Binder side chains at a basic patch on a DUF4276 family protein

A lone tryptophan sits on a strand at this site, beside a helix and a loop that carry lysines and arginines. The target is a bacterial DUF4276 family protein, and the binder is a helical miniprotein of 65 residues. All structures and binding outcomes here are computed estimates, and none has been tested by experiment.

Target: MHVVVEGPSDEGVARRVGSHSGHQAAQVHVAHGRTRLDPKLGKYSLAARREPWVVFRDSDSQCPVSLRKRLLAGIPENPLLLLRIVHSMTEAWLLADVDGFASYFRVRKQQVPNDPETVQNAKQLLLRLCLGSRSRDIREEVVREDGSAGPLYTDHLEEFALLHWDLEAAITRSDSLRRAVQALAALPPRR

Starting binder: MKPEDVNDEMLIEMLINVESEEDAEAFYQFMKEVAASKGLATEFQRELAAGYVEFADEARRRRRQ

This is the structural model for those sequences.
């Protein structure tokens, strides 16, 4: 299975969702933002001939149904191409495992919202929570003093997603994650 | 580079990473060669290449209109 993500910090989530959905050894392609990803959807569809291609695209505060329809306009139907609109972004899926997130990032569980899909900017919230972490390493590596992504942001998200993220717990708190897992599980096997 | 020098993964990487008009024109001509390359290119490679040529031809027709 091939997977397309917007940024390198999304790779761990994509790999976990792929393996949880019964697909092996996802080859991950980083598009480096929606402005490069969106024009390539037709090419991803062309490449999706013998094995599934899954594209994770953040909603960016747009209606997911309208966004999906607009992005796929003019692209012929291909059962091997799956476009998943992430609501609102993959950081919301990580936050949906409240206990795991609080434990790994050493933040107060009570500060993690119970419904991450209501968060307007899940990445900004994640970074703000890490500013208040009990761990000096988290405060210095995940986030900068100005609240921006720290030098090891991608490394920590990758480690959390691959090794610590309780995906089953996160599914109970995120409809877009649950739907993505179900949609990937319904994909046909490699031909 | 010649059609016989690519594998499936290289062809996919070239397809998804072509962005400039100059590179797109060179890649279009290369994919025409791959699509016509019997016996040396795999069936996957020929099918992908033919699909891309058709995709690119359709895009060019739309721009002229």
């Amino acid at each position: 299975m091939h997977v397309v993500v917007e940024g390198p910090s999304d790779e761990g989530v994509a790999r976990r969702v792929g393996s949880h959905s019964g697909h092996q050894a996802a080859q991950v392609h980083v598009a480096h933002g929606r402005t490069r990803l969106d024009p390539k959807l037709g090419k991803y569809s062309l490449a999706a001939r013998r094995e599934p291609w899954v594209v994770f695209r953040d909603s960016d505060s747009q209606c997911p149904v309208s966004l999906r329809k607009r992005l796929l306009a003019g692209i012929p139907e291909n059962p091997l191409l799956l476009l998943r609109i992430v609501h609102s972004m993959t950081e919301a899926w990580l936050l949906a495992d409240v206990d795991g997130f609080a434990s790994y990032f050493r933040v107060r569980k009570q500060q993690v919202p119970n419904d991450p899909e209501t968060v307007q900017n899940a990445k900004q919230l994640l970074l703000r929570l890490c500013l208040g972490s009990r761990s000096r390493d988290i405060r210095e590596e995940v986030v900068r003093e100005d609240g921006s992504a720290g030098p090891l942001y991608t490394d920590h998200l990758e480690e959390f997603a691959l090794l610590h993220w309780d995906l089953e717990a996160a599914i109970t708190r995120s409809d877009s994650l649950r739907r993505a897992v179900q949609a990937l599980a319904a994909l046909p096997p490699r031909r | 580079m010649k059609p016989e020098d690519v594998n499936d993964e290289m062809l996919i990487e070239m397809l998804i990473n072509v962005e400039s008009e100059e590179d797109a024109e060179a890649f279009y001509q290369f994919m025409k060669e791959v699509a016509a390359s019997k016996g040396l290119a795999t069936e996957f490679q020929r099918e992908l290449a033919a699909g891309y040529v058709e995709f690119a031809d359709e895009a060019r027709r739309r721009r002229r209109q």

The binder's first helix lies against the target's His29, Lys43, Tyr44 and Trp53, and the loop after it meets the target's Lys40 and Lys43. Its third helix covers the target's Leu46, Arg49 and Arg50. Every change below is in the binder. Each mutant is built from and compared with the incumbent, the leading design at that moment.

1. Ile16→Leu alters a first-helix residue resting against the target's His29, Tyr44 and Trp53. On the third helix, Glu47→Leu affects a backbone hydrogen bond partner of the target's Arg49, while Leu48→Phe and Phe55→Leu alter residues touching its Leu46. Predicted binding is much weaker, and the mutant cannot be placed reliably. Hydrophobic character alone is apparently insufficient, though the lost charge may also matter.

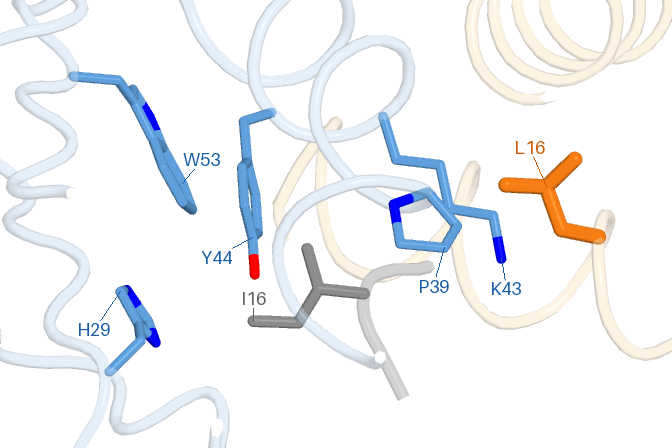
Ile16→Leu overlaid on the incumbent's pose near target His29, Tyr44 and Trp53, with the old side chain gray, the new one orange and target residues blue. The close-ups each come from a single predicted structure, whose polar contacts are dashed; the discussion ignores those that don't recur across predictions.

2. The changes are Ile12→Leu, Glu13→Asp, Val18→Ile and Phe55→Trp. The old residues meet the target's Trp53, His29, Lys43 and Leu46, respectively, the middle pair through hydrogen bonds. This mutant has weaker predicted binding. Leu12 moves to the target's Ala47, the shorter Asp13 loses its partner, and Ile18 only grazes Lys43. Trp55 adds contact with Lys43, which probably fails to offset those losses.

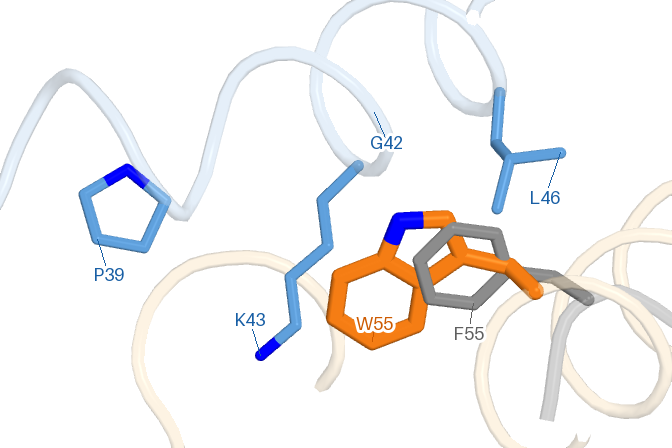
Phe55→Trp beside target Gly42, Lys43 and Leu46.

3. Glu9→Ser, Leu15→Ile and Asn17→Arg fall in the first helix, where Leu15 leans on the target's Lys43 and the others brush its Gln27 and Lys40. Glu43→Ala replaces the salt-bridge partner of the target's Arg50. Predicted binding is far weaker. The binder adopts another pose, with the altered first-helix positions disengaged and Ala43 skimming the target's Val119 and Gln120. Removing acids and adding arginine plausibly suits this positive surface poorly.

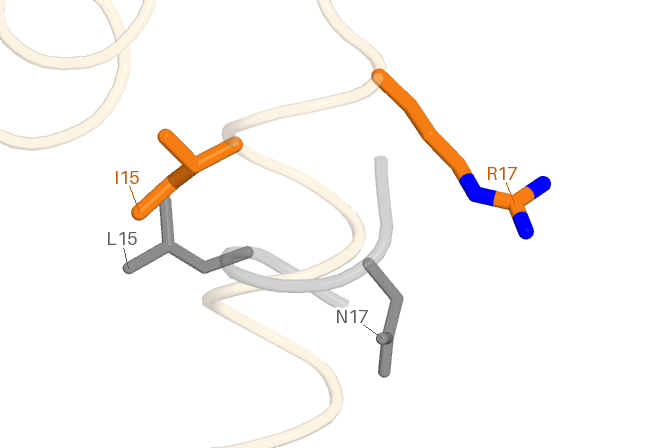
Leu15→Ile and Asn17→Arg, with the old binder overlaid on the new pose and no target residue close enough to draw.

4. Phe44→Pro and Leu48→His alter the third helix, where Phe44 lies against the target's Arg49 and Arg50, and Leu48 against its Leu46. The result is much weaker predicted binding, with no dependable pose. Proline lacks the amide hydrogen that helices use, and histidine is a polar substitute for leucine, so either could be responsible.

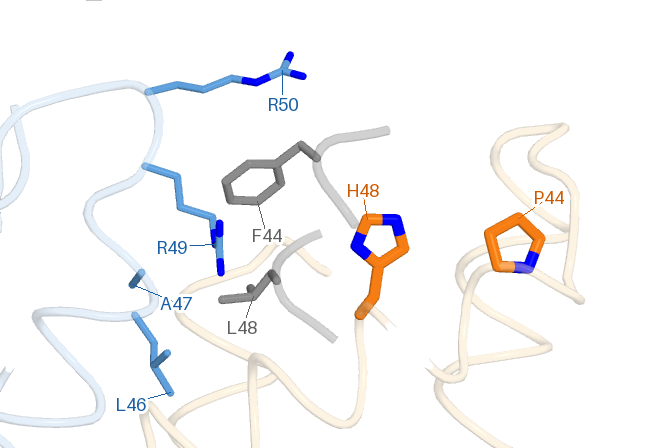
Phe44→Pro and Leu48→His overlaid on the incumbent's pose near target Leu46, Arg49 and Arg50.

5. Glu13→His and Asn17→Asp replace residues that hydrogen bond to the target's His29 and brush its Lys40, respectively. Phe44→Asn and Glu47→Phe replace neighbors of its Arg49. Binding is predicted to be far weaker. His13 bonds to the target's Gln27, Asp17 is free, Asn44 bonds to Arg49 while touching Arg50, and Phe47 rests on Arg49. The new hydrogen bonds may be poor compensation for the original ring and carboxylates.

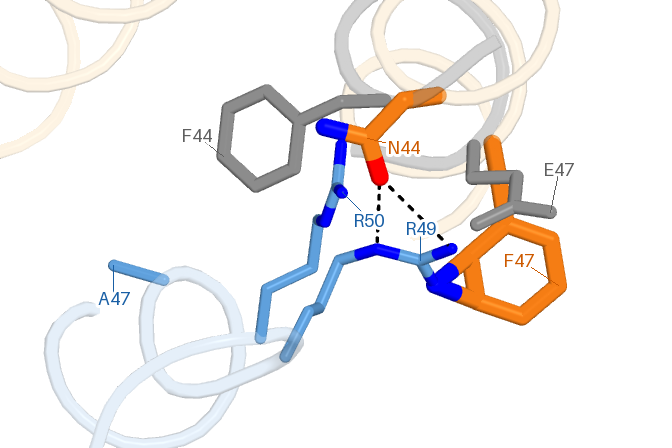
Phe44→Asn and Glu47→Phe beside target Arg49 and Arg50.

6. Ala49→Gly and Gly51→Ala shift a methyl group along the third helix. Ala49 has no lasting target contact, and Gly51 lightly touches the target's Leu46 and Arg49. Predicted binding is stronger, and this mutant becomes the incumbent. The changed positions make the same contacts as before, but the binder's Leu48 now also reaches Arg49, and its Glu47 gives up the backbone hydrogen bond there. A subtle reseating of the helix is a possible explanation.

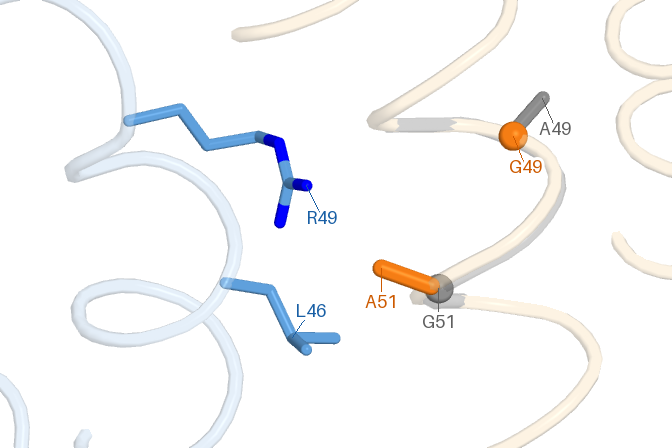
Gly51→Ala and Ala49→Gly with target Leu46 and Arg49.

7. Glu9→Asp shortens an acid that grazes the target's Gln27, and Phe44→Gln removes the ring against its Arg49 and Arg50. Here predicted binding weakens. Asp9 still grazes Gln27, but Gln44 keeps only Arg50, and the binder's Glu43 loses its salt bridge to that arginine. Although the binder's Phe55 gains the target's Lys43, the losses suggest that a flat aromatic face helps organize the arginine pair.

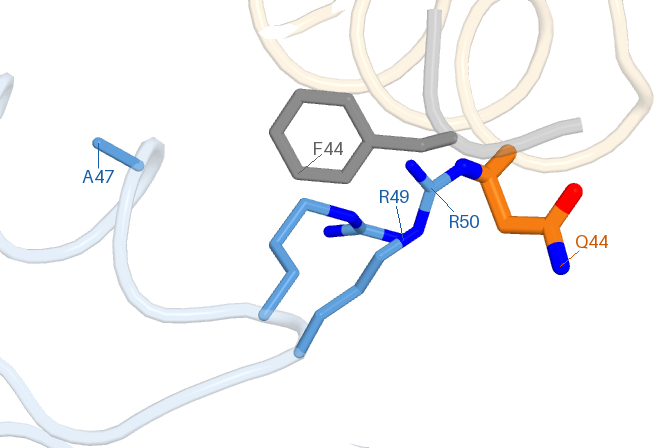
Phe44→Gln beside target Arg49 and Arg50.

8. Glu13→Gln, Asn17→His, Glu19→Met and Leu48→Arg come together. In the incumbent, Glu13 bonds to the target's His29, Asn17 brushes its Lys40, Glu19 forms salt bridges with its Arg36 and Lys40, and Leu48 contacts its Leu46 and Arg49. Predicted binding is much weaker, and no credible complex emerges. Charge is a likely cause, since acids disappear and an arginine arrives beside the target's own.

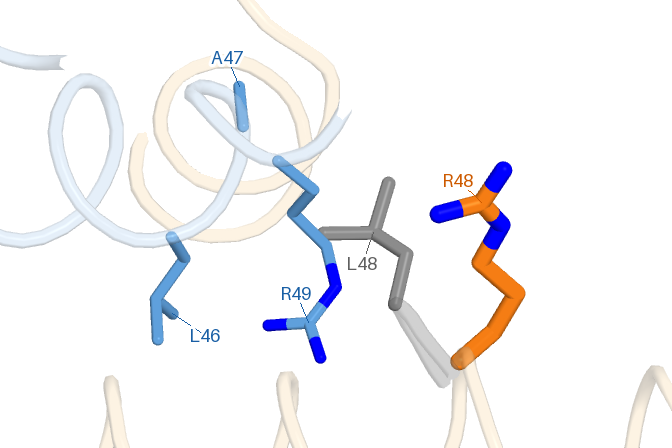
Leu48→Arg overlaid on the incumbent's pose near target Leu46, Ala47 and Arg49.

9. Ile12→Met replaces a branched side chain against the target's Trp53, and Arg62→Ala trims a third-helix residue that skims its Gly74. The pair gives far weaker predicted binding. Met12 touches the target's His2 and Ala47 instead, Ala62 is out of contact, and the Glu43 salt bridge to target Arg50 disappears. Leucine at 12 also left Trp53, so isoleucine's shape may be what fits this ring.

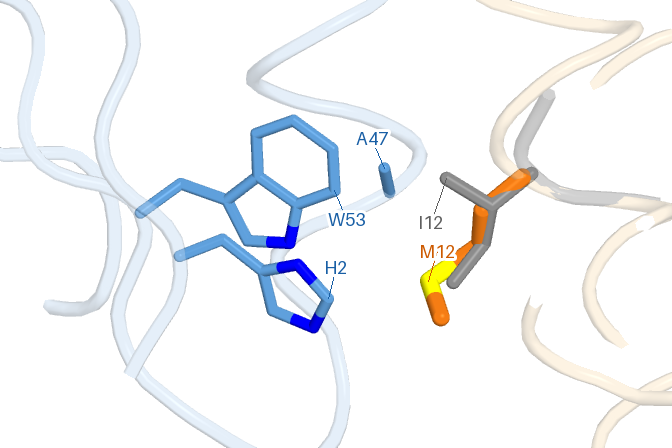
Ile12→Met among target His2, Ala47 and Trp53.

10. Leu40→Pro alters a binder loop residue with no regular target partner, and Ala51→Gly removes the methyl near the target's Leu46 and Arg49. Predicted binding is essentially unchanged, so the incumbent stays. Pro40 remains uninvolved, and Gly51 brushes only Leu46. Unless the changes cancel, that methyl alone probably does not explain the gain in mutant 6.

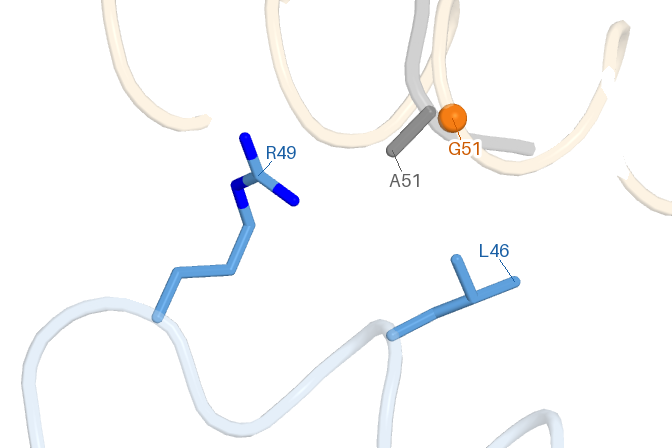
Ala51→Gly near target Leu46 and Arg49.

11. Ile12→Leu alters the residue on the target's Trp53, and Glu19→Gln neutralizes the partner of its Arg36 and Lys40. Predicted binding becomes much weaker, with the placement uncertain. Leu12 still allowed a pose in mutant 2, which casts suspicion on Gln19: an amide matches a carboxylate in size but cannot form salt bridges.

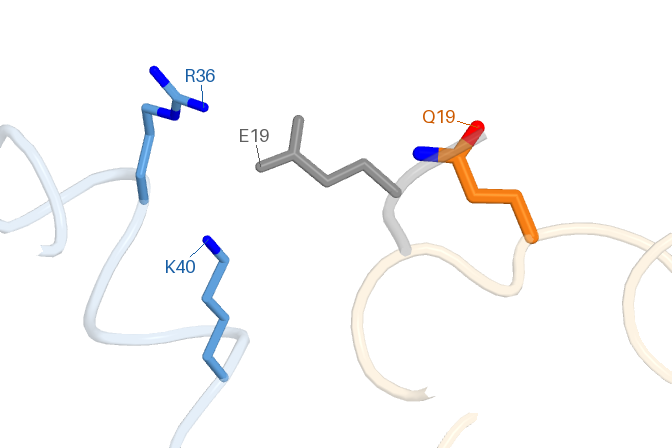
Glu19→Gln overlaid on the incumbent's pose near target Arg36 and Lys40.

12. Val18→Ala shrinks a loop residue with a backbone hydrogen bond to the target's Lys43, and Phe55→Tyr adds a hydroxyl to the ring against its Gly42 and Leu46. Asp23→Ala and Tyr28→Arg alter second-helix residues that do not engage the target. The mutant shows stronger predicted binding and takes over as incumbent. Ala18 keeps the bond, Tyr55 extends to Lys43, and the second-helix pair stays clear. The binder's Leu15 gains a backbone bond to Lys43, while its Ile16 trades a backbone bond to target Lys40 for packing. A closer fit around Lys43 may help, but no single change can be credited.

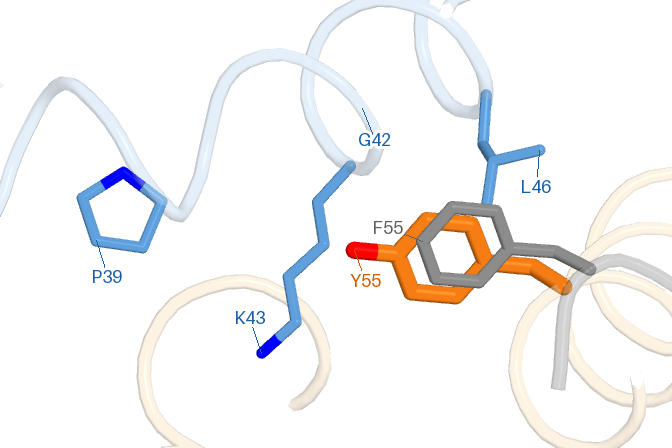
Phe55→Tyr beside target Pro39, Gly42, Lys43 and Leu46.

13. Leu15→Trp and Tyr55→Gln replace residues flanking the target's Lys43. Glu19→Asp shortens the partner of its Arg36 and Lys40, and Glu47→Trp removes an acid now paired with its Arg49 and Arg50. Far weaker binding is predicted, and the pose shifts. Both tryptophans spread over the target's Leu46 and Ala47, but Asp19 holds only Lys40 and Gln55 disengages. The binder's Ile16, Phe44 and Leu48 also lose contacts, suggesting that the bulky rings displace a better fit.

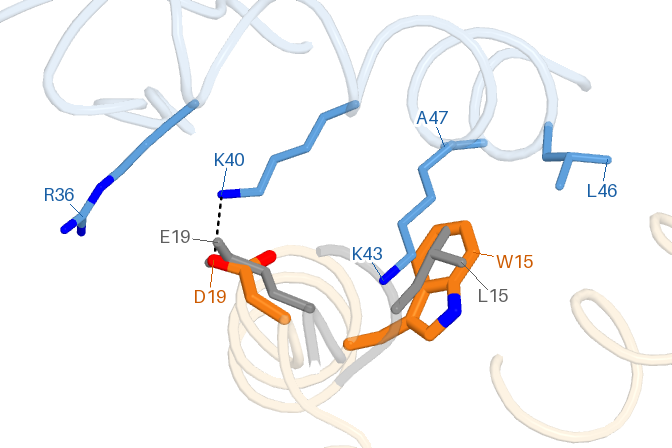
Leu15→Trp and Glu19→Asp with target Arg36, Lys40, Lys43, Leu46 and Ala47.

14. Val6→Ile and Leu40→Lys alter binder loop residues without target partners. Ala18→Ile enlarges the residue bonded to the target's Lys43, and Tyr55→Met removes the ring against its Gly42, Lys43 and Leu46. Predicted binding is much weaker. Ile6 and Lys40 of the binder stay free, and Ile18 keeps its bond. However, Met55 misses Lys43 and the binder's Leu15 loses its backbone bond there, so a looser hold on that lysine may contribute.

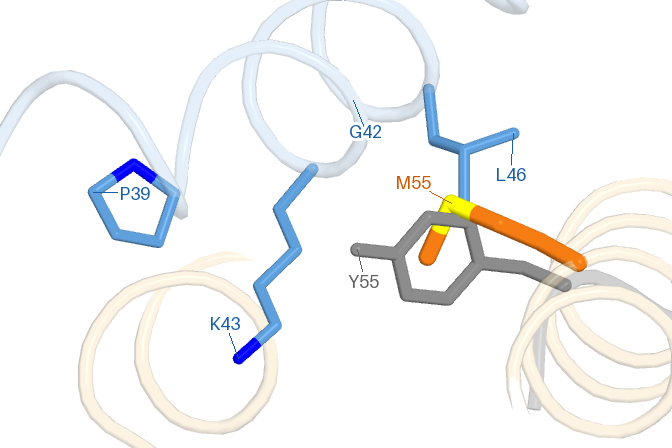
Tyr55→Met beside target Gly42, Lys43 and Leu46.

15. Glu9→His changes a residue grazing the target's Gln27, and Glu47→Gln neutralizes the partner of its Arg49 and Arg50. Leu48→Tyr and Tyr52→Ile reshape the surface against its Leu46. This combination is predicted to bind far more weakly and yields no trustworthy pose. Lost charge pairing and a poorer fit around Leu46 are both plausible causes.

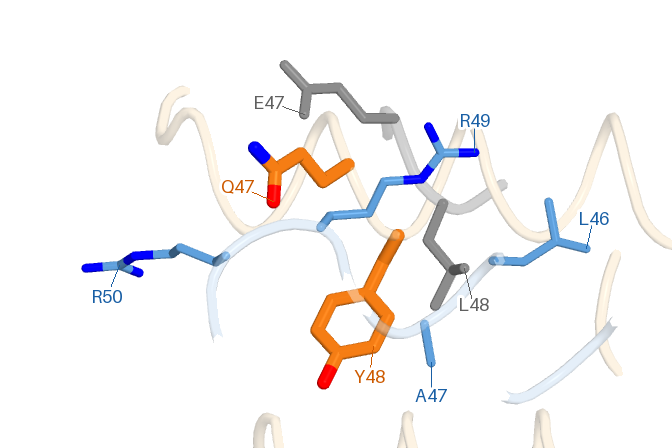
Leu48→Tyr and Glu47→Gln with target Leu46, Arg49 and Arg50.

16. Asn17→Asp and Arg64→Ala affect residues now without steady partners. Ala18→Val restores the original residue by the target's Lys43, and Ala51→Gly trims the one near its Leu46 and Arg49. Predicted binding is weaker. Asp17 and Ala64 stay free, Val18 keeps the backbone bond, and Gly51 skims only Leu46. The binder's Ile16 reverts from packing to backbone bonding with target Lys40, as it did in mutant 14, hinting that a branched residue at 18 reseats this segment.

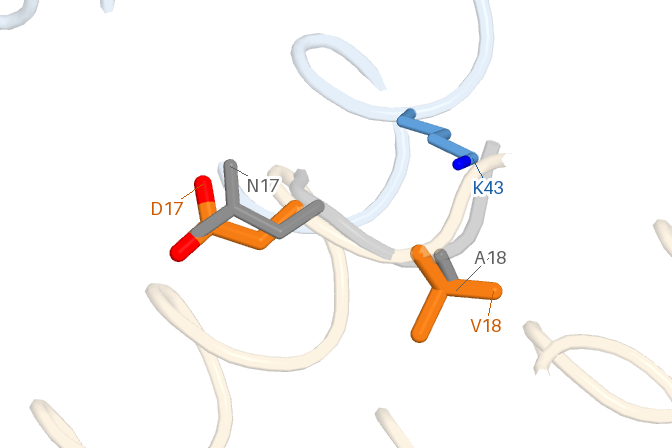
Ala18→Val and Asn17→Asp near target Lys43.

17. Phe44→Leu and Glu47→Arg replace the ring and an acid that engage the target's Arg49 and Arg50. The prediction is much weaker binding, with no reliable docking. Arginine at 47 would probably repel the pair that glutamate attracts, and leucine offers them no aromatic face.

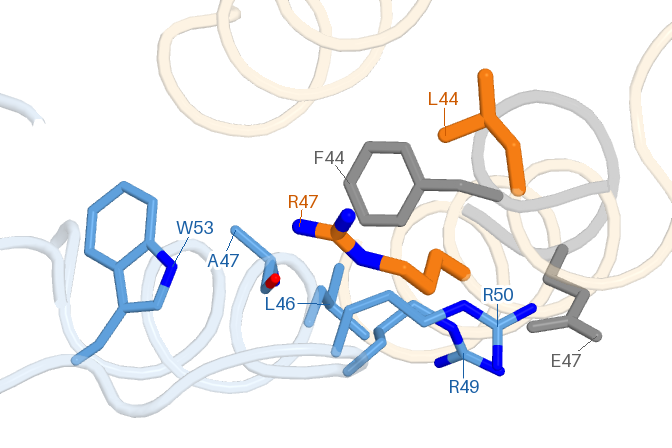
Glu47→Arg and Phe44→Leu overlaid on the incumbent's pose near target Arg49 and Arg50.

18. Phe44→His puts a smaller, polar ring by the target's Arg49 and Arg50, and Leu48→Asp puts an acid where leucine meets its Leu46 and Arg49. Predicted binding is far weaker, and the model cannot settle on a pose. Even at a basic site, a carboxylate is probably costly against a hydrophobic residue such as Leu46.

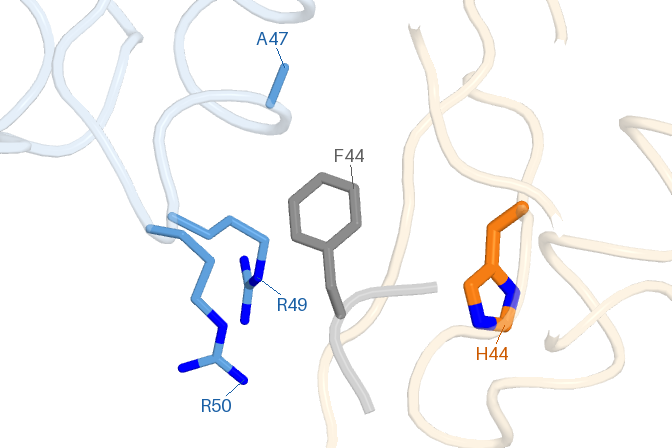
Phe44→His overlaid on the incumbent's pose near target Ala47, Arg49 and Arg50.

The best design overall is mutant 12, with a confidently modeled interface and stronger predicted binding than the start. It carries Val18→Ala, Asp23→Ala, Tyr28→Arg, Ala49→Gly, Gly51→Ala and Phe55→Tyr.

Final binder: MKPEDVNDEMLIEMLINAESEEAAEAFRQFMKEVAASKGLATEFQRELGAAYVEYADEARRRRRQ

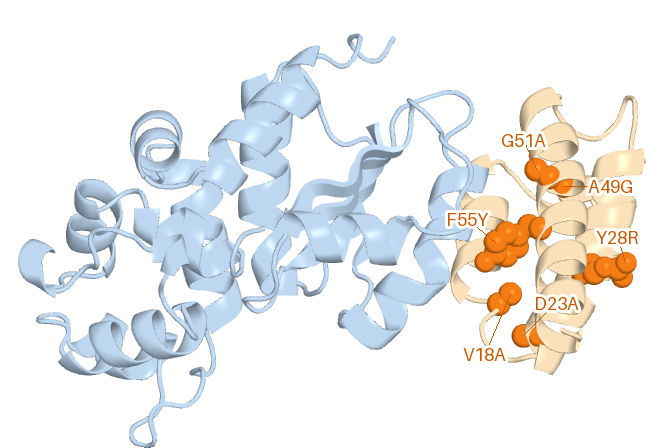
The final complex, with the target pale blue, the binder pale orange and side chains that differ from the start shown as orange spheres.

What does this target want? Every mutant combines changes, so preferences at single positions are inferences. On the first helix, the predictions favor branched hydrophobic residues: Ile12 against the target's Trp53, Ile16 against its His29, Lys40, Tyr44 and Trp53, and Leu15 against its Lys43. Glu13 supplies a hydrogen bond, finally to the target's Gln27. In the loop, they favor a small Ala18, whose bond to Lys43 uses the backbone, and a full-length Glu19 reaching the target's Arg36 and Lys40.

On the third helix, they favor Glu43, Glu47 and the ring of Phe44 around the target's Arg49 and Arg50. Leu48, Tyr52 and Tyr55 cover the target's Leu46, with Tyr55 also reaching its Lys43. The predictions argue against neutralizing, shortening or reversing the interface acids, replacing Phe44 or Leu48, dropping the ring at 55, and adding bulk merely to make more contact.